The target is pyridoxal phosphate homeostasis protein from a Marinimicrobia bacterium: MVIPGSISPDSIKNINKRIRIACEQSGRHEKDINIVAVTKSFGLNAIISALSLGIRCIGENKSQEVEFKVPQITNTLDKEIHFIGHLQSNKVRKILNLVDVIETVDSLKLANKINNLSKELKKRTKIFLQVNTGNDPKKYGFNTKKIVLASEKISQMDNLYLSGIMTIPPRLKNTTKLKDIFNKTRKIRDEIQKNINPNCKNLSMGMSADFEIAIKCGATHIRLGTILFGKRD

The starting design is a 73-residue minibinder: MSEELKRQLIEAIEKAGLEDEVRAVLESREDPEQGFNLLLEAFNFFVRNGIPFTSEKAMDFLEEFAEDDDIDY

This is the structural model for those sequences.
């Protein structure tokens, strides 16, 4: 009997093999790649399943699921909770003490809100900046022409730790265009890291359909849902 | 999606007094019927986990649902 949200050992072995091959083809090491297990729409058992298999990063995209699931994690396994959904300003307080990384900071207004609430809570919150590299009007994220200046301003906010950037490309069948988007995102991260904030090391891009390409383009975090857990109900 | 789950959702919306808010959110979408099915899937999360769908939780959820980008990870 298959328990919903359970990751089979064969599935994780196959995914790890594909990661290794993509790394070998691009001169990278598999230890450079962090899987973010996307547990949205599943219960706590999906989080525990991922952690039990050594996947440390857990991705959640709704504040209500975070509020319900995260406090129930009672095991002592090392974990890192990422908020990977669009974050509305009025939901920041709810999740700020429950997540380790916010991957979806897409405006100075949101960054200021997180910074001010983090100061109130006497913490420094790790963030990635989301960039709309595909220039898709249906996607959230900083405009590519504005993100570098925004990163300068955000780096001056004392209660934020700018740790990387993130992108979600449009759904594309053309792999050349997809590679261009991923390479452009990496180059933006490189410029920020070199010229503005050396802590901006991470590059969150690549999902079930395209993570091998993203790895070859420099991804450090890949967000895997469907390939780990199967179709949601 | 089961007809029983649909009935439960409709009753929960009515009990919470959120009929107008739900209508506004669904009508703001290009495909309101698809929007209702997505809302039903999200409501199923509450049912499967035994979470009461109180007026407060319903409103909070609806606010997040209105801006959901529905990414396939």
């Amino acid at each position: 009997m298959v328990i919903p949200g359970s990751i089979s050992p064969d599935s994780i072995k196959n995914i790890n093999k594909r990661i290794r091959i993509a790394c070998e083809q691009s001169g990278r090491h598999e230890k450079d790649i962090n899987i973010v297990a996307v547990t949205k729409s599943f219960g706590l058992n999906a989080i525990i399943s991922a952690l039990s298999l050594g996947i440390r990063c857990i991705g959640e995209n709704k504040s209500q699921e975070v509020e319900f699931k995260v406090p129930q994690i009672t095991n002592t396994l090392d974990k890192e909770i990422h908020f990977i959904g669009h974050l509305q300003s009025n939901k920041v307080r709810k999740i700020l003490n429950l997540v380790d990384v916010i991957e979806t900071v897409d405006s100075l207004k949101l960054a200021n809100k997180i910074n001010n609430l983090s100061k109130e809570l006497k913490k420094r919150t790790k963030i990635f900046l989301q960039v709309n590299t595909g220039n898709d009007p249906k996607k959230y994220g900083f405009n590519t022409k504005k993100i570098v200046l925004a990163s300068e301003k955000i780096s001056q906010m004392d209660n934020l730790y700018l740790s990387g950037i993130m992108t979600i490309p449009p759904r594309l069948k053309n792999t050349t265009k997809l590679k261009d988007i991923f390479n452009k995102t990496r180059k933006i991260r490189d410029e920020i890291q070199k010229n503005i904030n050396p802590n901006c090391k991470n590059l969150s891009m690549g999902m079930s359909a395209d993570f091998e390409i993203a790895i070859k383009c420099g991804a450090t975090h890949i967000r895997l849902g469907t390939i780990l857990f199967g179709k949601r109900d | 999606m089961s007809e029983e789950l649909k009935r439960q959702l409709i009753e929960a919306i009515e009990k919470a007094g959120l009929e107008d808010e739900v209508r506004a959110v669904l009508e703001s979408r290009e495909d309101p019927e698809q929007g209702f099915n997505l809302l039903l899937e999200a409501f199923n999360f509450f049912v499967r986990n035994g979470i009461p769908f109180t007026s407060e939780k319903a409103m909070d959820f609806l606010e997040e649902f209105a801006e959901d980008d529905d990414i396939d990870y």

The site on the target includes a helical face around Q64 and F68, the nearby lysines K91 and K94, and a patch of strands and loops around V38, K40, I84 and M207. All structures and verdicts on binding here come from computation, not experiment. Each mutant is compared with the parent, the best design so far, and every change is made in the binder.

Problem: Are E63→D and Y73→R together expected to increase affinity for the target?

Solution: No, a large decrease is expected, and the mutant has no reliable pose. In the parent, E63 on helix 4 forms a salt bridge with target K91, while the C-terminal Y73 nestles among target V38, K40, I84, M207 and R223. Aspartate shortens the reach to K91, and arginine brings positive charge to an already basic pocket. Either could be responsible.

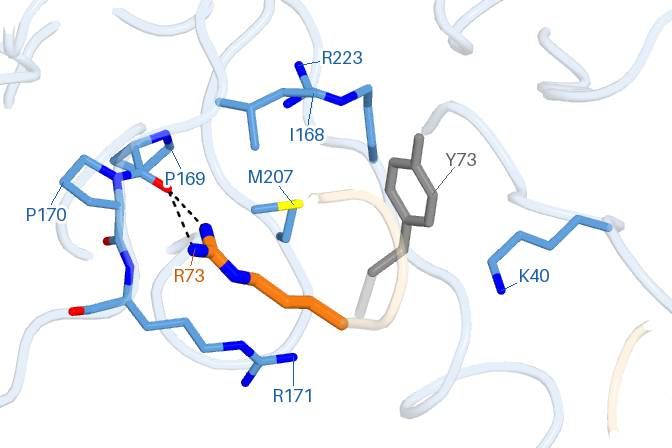
Y73→R near target K40, M207 and R223, with the old side chain gray, the new one orange and target residues blue. These views use one predicted model apiece and draw its polar contacts as dashes; only those that persist from model to model count as bonds in the text.

Problem: Is the pair F45→M and E64→K neutral for binding?

Solution: No, it is predicted to be very detrimental. The parent's F45, on helix 3, rests against target S41, E65 and K69, and its E64, on helix 4, hydrogen-bonds to target S63. The mutant finds no convincing placement, perhaps because it loses a ring and puts a lysine beside target K62.

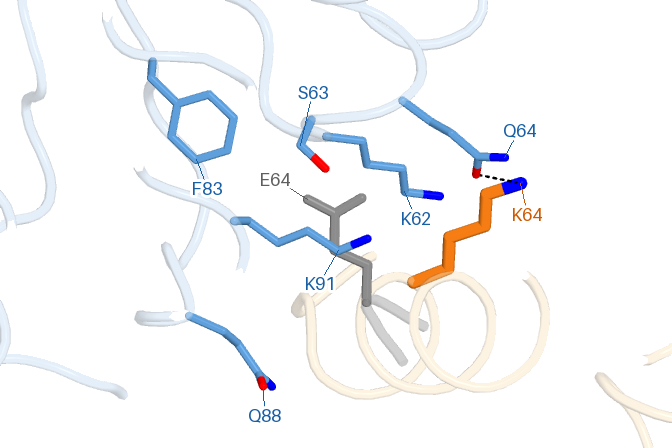
E64→K with target K62, S63, Q64 and K91.

Problem: Is the mutant with I51→Y, E63→S and D69→F a weaker or stronger partner?

Solution: Much weaker, the prediction suggests, with no dependable pose. The parent's loop residues I51 and D69 lie against target F68 and Y140, respectively, and both become bulkier. Serine at 63 cannot keep the salt bridge to target K91. The three effects cannot be separated.

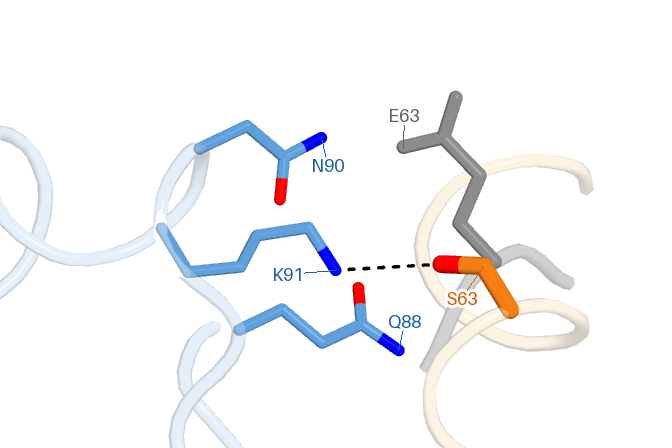
E63→S with target Q88, N90 and K91.

Problem: Might E63→W with D68→E make this a weaker binder?

Solution: Yes, weaker by prediction. W63 keeps the backbone hydrogen bond to target Q88 but gives up the salt bridge to K91. In the binder's tail, the longer E68 pairs with target K40 as well as K62. Elsewhere, binder I71 loses touch with target K139, and Y73 trades a hydrogen bond to target I84 for one to N61. The new charge pair apparently does not cover the losses.

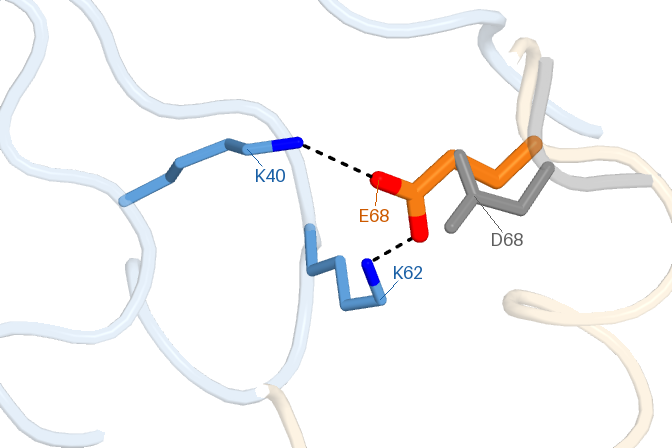
D68→E with target K40 and K62.

Problem: What do F46→Y and E67→I do to binding?

Solution: They strengthen predicted binding. F46 on helix 3 only grazes target Q64, whereas tyrosine packs against it and, with its added hydroxyl, makes a hydrogen bond, as binder D60 loses its own bond to Q64. In the tail, I67 gives up hydrogen bonds to target H86 and Q88 but still leans on both. The tyrosine is a plausible source of the gain, though it is not tested alone. Both changes enter the parent.

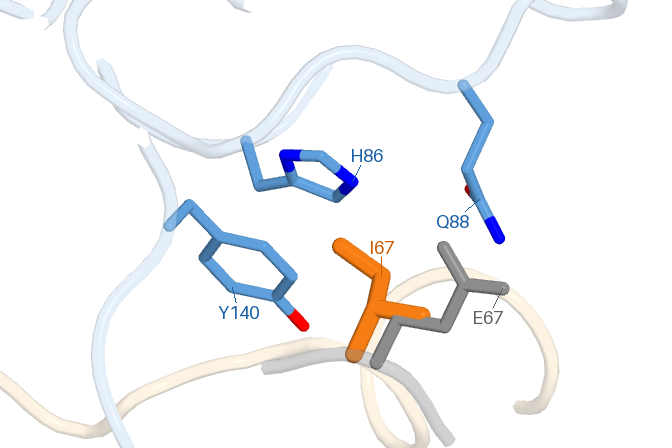
E67→I with target H86, Q88 and Y140.

Problem: Should we expect F61→Y and Y73→W to raise affinity?

Solution: No, a decrease is expected. Y61 on helix 4 packs against target K62 and Q64, where phenylalanine only brushes Q64. W73 stays in the pocket and reaches target I168, but loses tyrosine's hydrogen bond to N61 and its packing on K40. Binder I71 also loses its backbone bond to K40. The larger ring may fit less well.

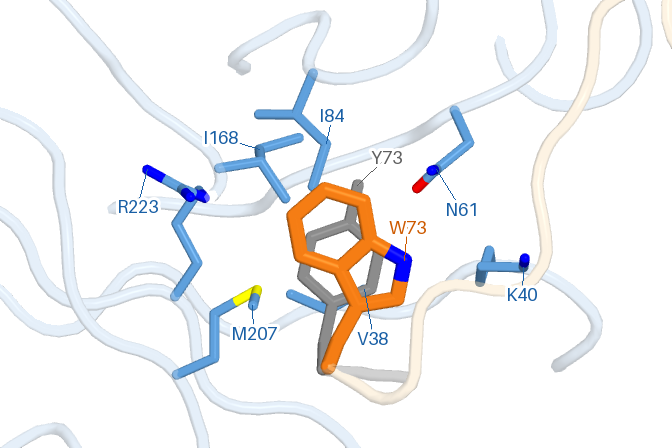
Y73→W with target V38, K40, N61, I84, I168, M207 and R223.

Problem: Are I71→Y and Y73→N neutral as far as binding goes?

Solution: No, the predicted harm is large, and the binder cannot be placed with confidence. The parent's tail sets I71 against target K139, I168 and M207, next to the ring of Y73. Enlarging the first while making the second small and polar probably spoils that shared hydrophobic fit.

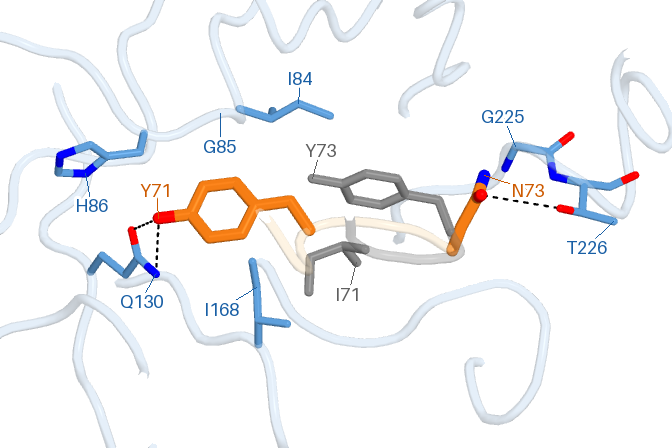
Y73→N and I71→Y near target I84, H86, I168 and T226.

Problem: Does N49→V with Y73→E give a weaker or stronger partner?

Solution: Far weaker, it appears from the model, which yields no trustworthy pose. N49 on helix 3 touches target F68, a neighbor valine might suit. Glutamate at 73, however, cannot reproduce a ring's packing against target V38, I84 and M207, which makes it the likelier culprit.

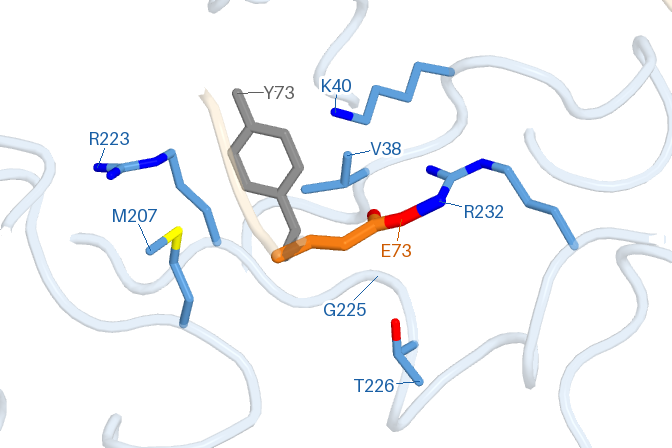
Y73→E with target V38, K40, M207 and R223.

Problem: I wonder, do I51→V, D60→N and D69→L weaken the binder?

Solution: Yes, predicted binding is much weaker, with no settled pose. Valine trims the side chain touching target F68, asparagine removes the helix 4 charge that pairs with target K91 and K94, and leucine replaces an acid beside target Y140. Losing two negative charges near a lysine-rich surface may be the trouble.

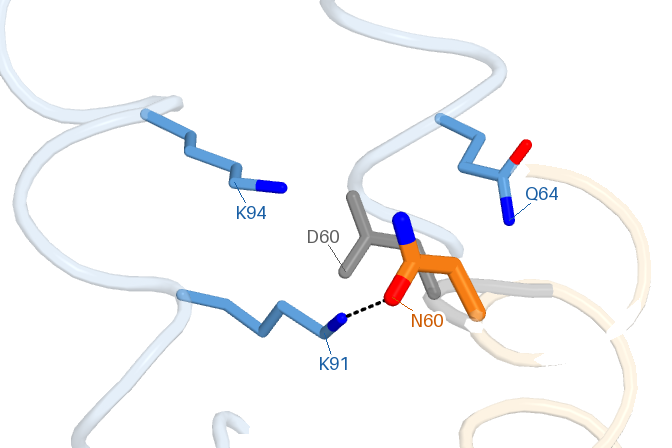
D60→N with target Q64, K91 and K94.

Problem: What is the effect on binding of I10→E, E14→K and I67→E?

Solution: Predicted binding strengthens, and the pose shifts. Positions 10 and 14, on helix 1, have no lasting target contact before or after. The restored E67 leaves target H86, Q88 and Y140 and makes a backbone hydrogen bond to K62. Helix 3 is reseated, with L38 now against target S41 and E65, and E41 against G43, while binder F45 leaves target E65 and K69. The contacts do not reveal which change drives this. All three carry forward.

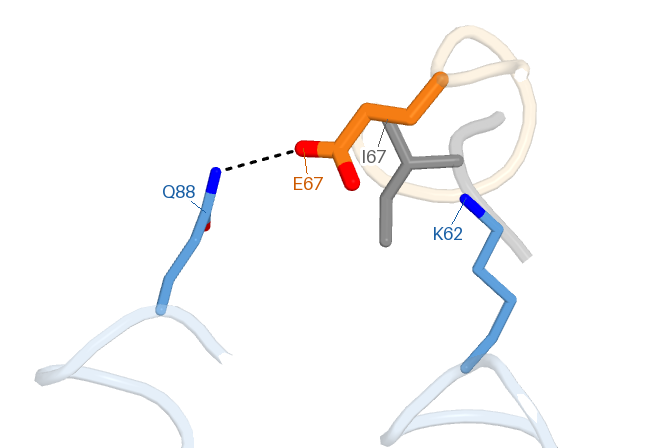
I67→E with target K62 and Q88, the old binder overlaid on the new pose.

Problem: Is an increase in affinity expected from D60→W and D70→Y?

Solution: No, a steep decrease is expected. The parent's D60 hydrogen-bonds to target Q64 and forms salt bridges with K91 and K94. Tryptophan packs against these residues and bonds to Q64 through its backbone, but offers no charge. Tail position 70 only skims target R171 either way. Two aromatics may simply suit these basic surroundings less well than two acids.

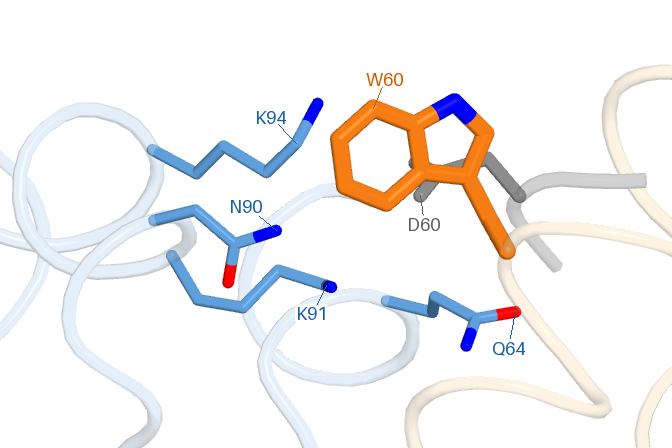
D60→W with target Q64, N90, K91 and K94.

Problem: Is combining L38→M with D69→G a neutral move?

Solution: No, it is strongly detrimental in the prediction. In the parent, L38 rests on target S41, E65 and F68, while D69 now forms a salt bridge with target K40 and a hydrogen bond with N61. Neither replacement holds a steady contact, and the pose shifts, taking binder E41 from target G43 over to R232. Glycine may also loosen the tail.

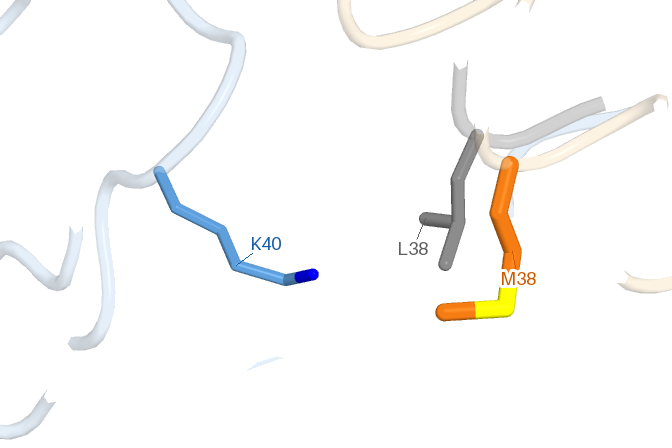
L38→M with target K40, the old binder overlaid on the new pose.

Problem: With R29→Y, D60→F and D69→H, is the binder a weaker or stronger partner?

Solution: Much weaker, as modelled, and its placement is uncertain. The parent's loop residue R29 hardly reaches target S41, so it has little contact to lose. The other changes remove the acids paired with target K91, K94 and K40, which seems the more likely cost.

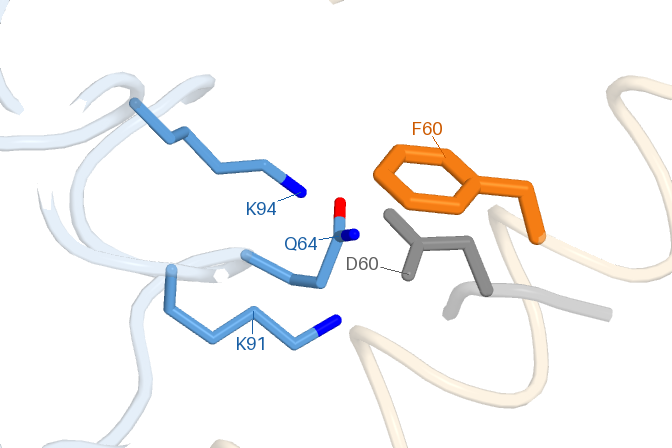
D60→F with target Q64, K91 and K94, the mutant overlaid on the parent's pose.

Problem: Could you tell me whether E64→K with Y73→E makes a weaker binder?

Solution: Yes, a far weaker one is predicted, with no credible pose. The parent's E64 hydrogen-bonds to target S63 and the Q64 backbone, between K62 and K91, where a lysine would probably be repelled. Y73 again loses the ring that fills its pocket. Both changes appear in earlier mutants that fare as badly, but never alone.

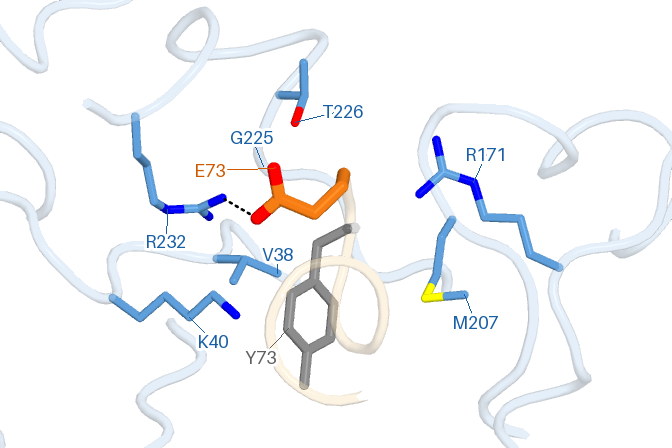
Y73→E with target V38, K40, R171 and M207.

Problem: What happens to binding with Q34→H and E41→Y?

Solution: It weakens sharply in the prediction. The parent's Q34 and E41, both on helix 3, hydrogen-bond to the target backbone at S41 and L44, respectively. H34 makes no stable contact, and Y41 lies against target S41 and R232 instead. The pose shifts, and binder L38 and A42 lose packing. Those backbone bonds may be what keeps the helix in register.

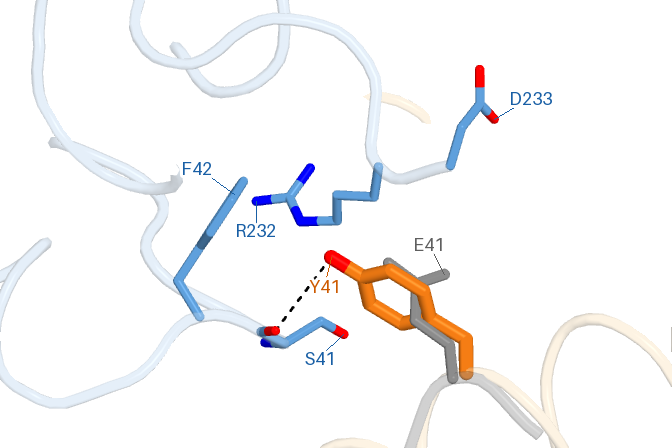
E41→Y with target S41, F42, R232 and D233, the old binder overlaid on the new pose.

Problem: Are A16→L and F65→L expected to increase affinity?

Solution: Yes, an increase is expected, and both changes are kept. Neither position 16 on helix 1 nor position 65 on helix 4 makes steady target contact before or after. Binder D60 even loses its bonds to target Q64, K91 and K94, and binder K57 approaches the like-charged K94. The contacts do not explain the gain, though better packing within the binder is a possibility.

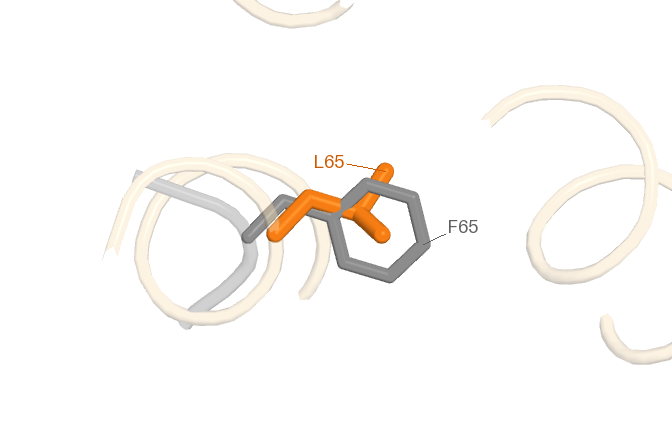
F65→L, with no target residue close enough to be drawn.

That mutant is the best design overall, with a confidently modelled interface and much stronger predicted binding than the start. It carries I10→E, E14→K, A16→L, F46→Y and F65→L: MSEELKRQLEEAIKKLGLEDEVRAVLESREDPEQGFNLLLEAFNFYVRNGIPFTSEKAMDFLEELAEDDDIDY

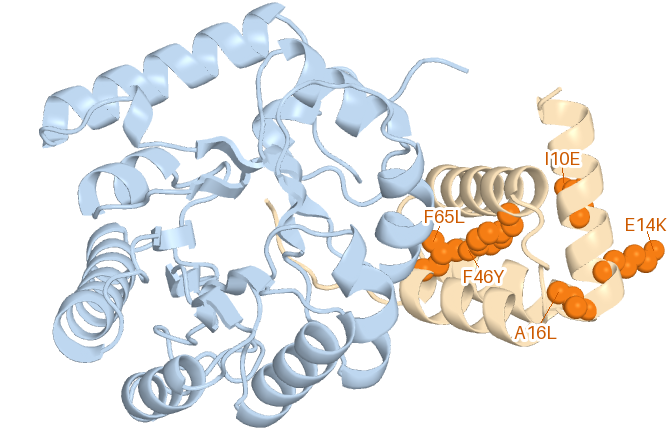
The final complex, with the target pale blue, the binder pale orange and side chains that differ from the start as orange spheres.

So what does this target want? The predictions favor a tail ending in tyrosine at 73, its ring among target V38, I84 and M207, hydrogen-bonded to N61, with its backbone held by S208 and G225. Beside it they favor an aliphatic I71 against target I168 and M207. Acids match the basic rim: binder E64, E67, D69 and D70 pair with target K91, K62, K40 and R171, respectively.

On helix 3, the favored arrangement has polar Q34 and E41 bonding to the target backbone, with L38 packed between them. Small A42 and aromatic F45 join F61 of helix 4 around target F68.

Since every mutant combines changes, the warnings are inferences. The predictions discourage charged or small polar residues at 73, lysine at 64, rings at 34 and 41, and loss of the acid at 69. Replacing D60 also fares poorly each time, although the final design manages without its salt bridges. Positions away from the interface deserve attention too, since changes there alone can improve predicted binding.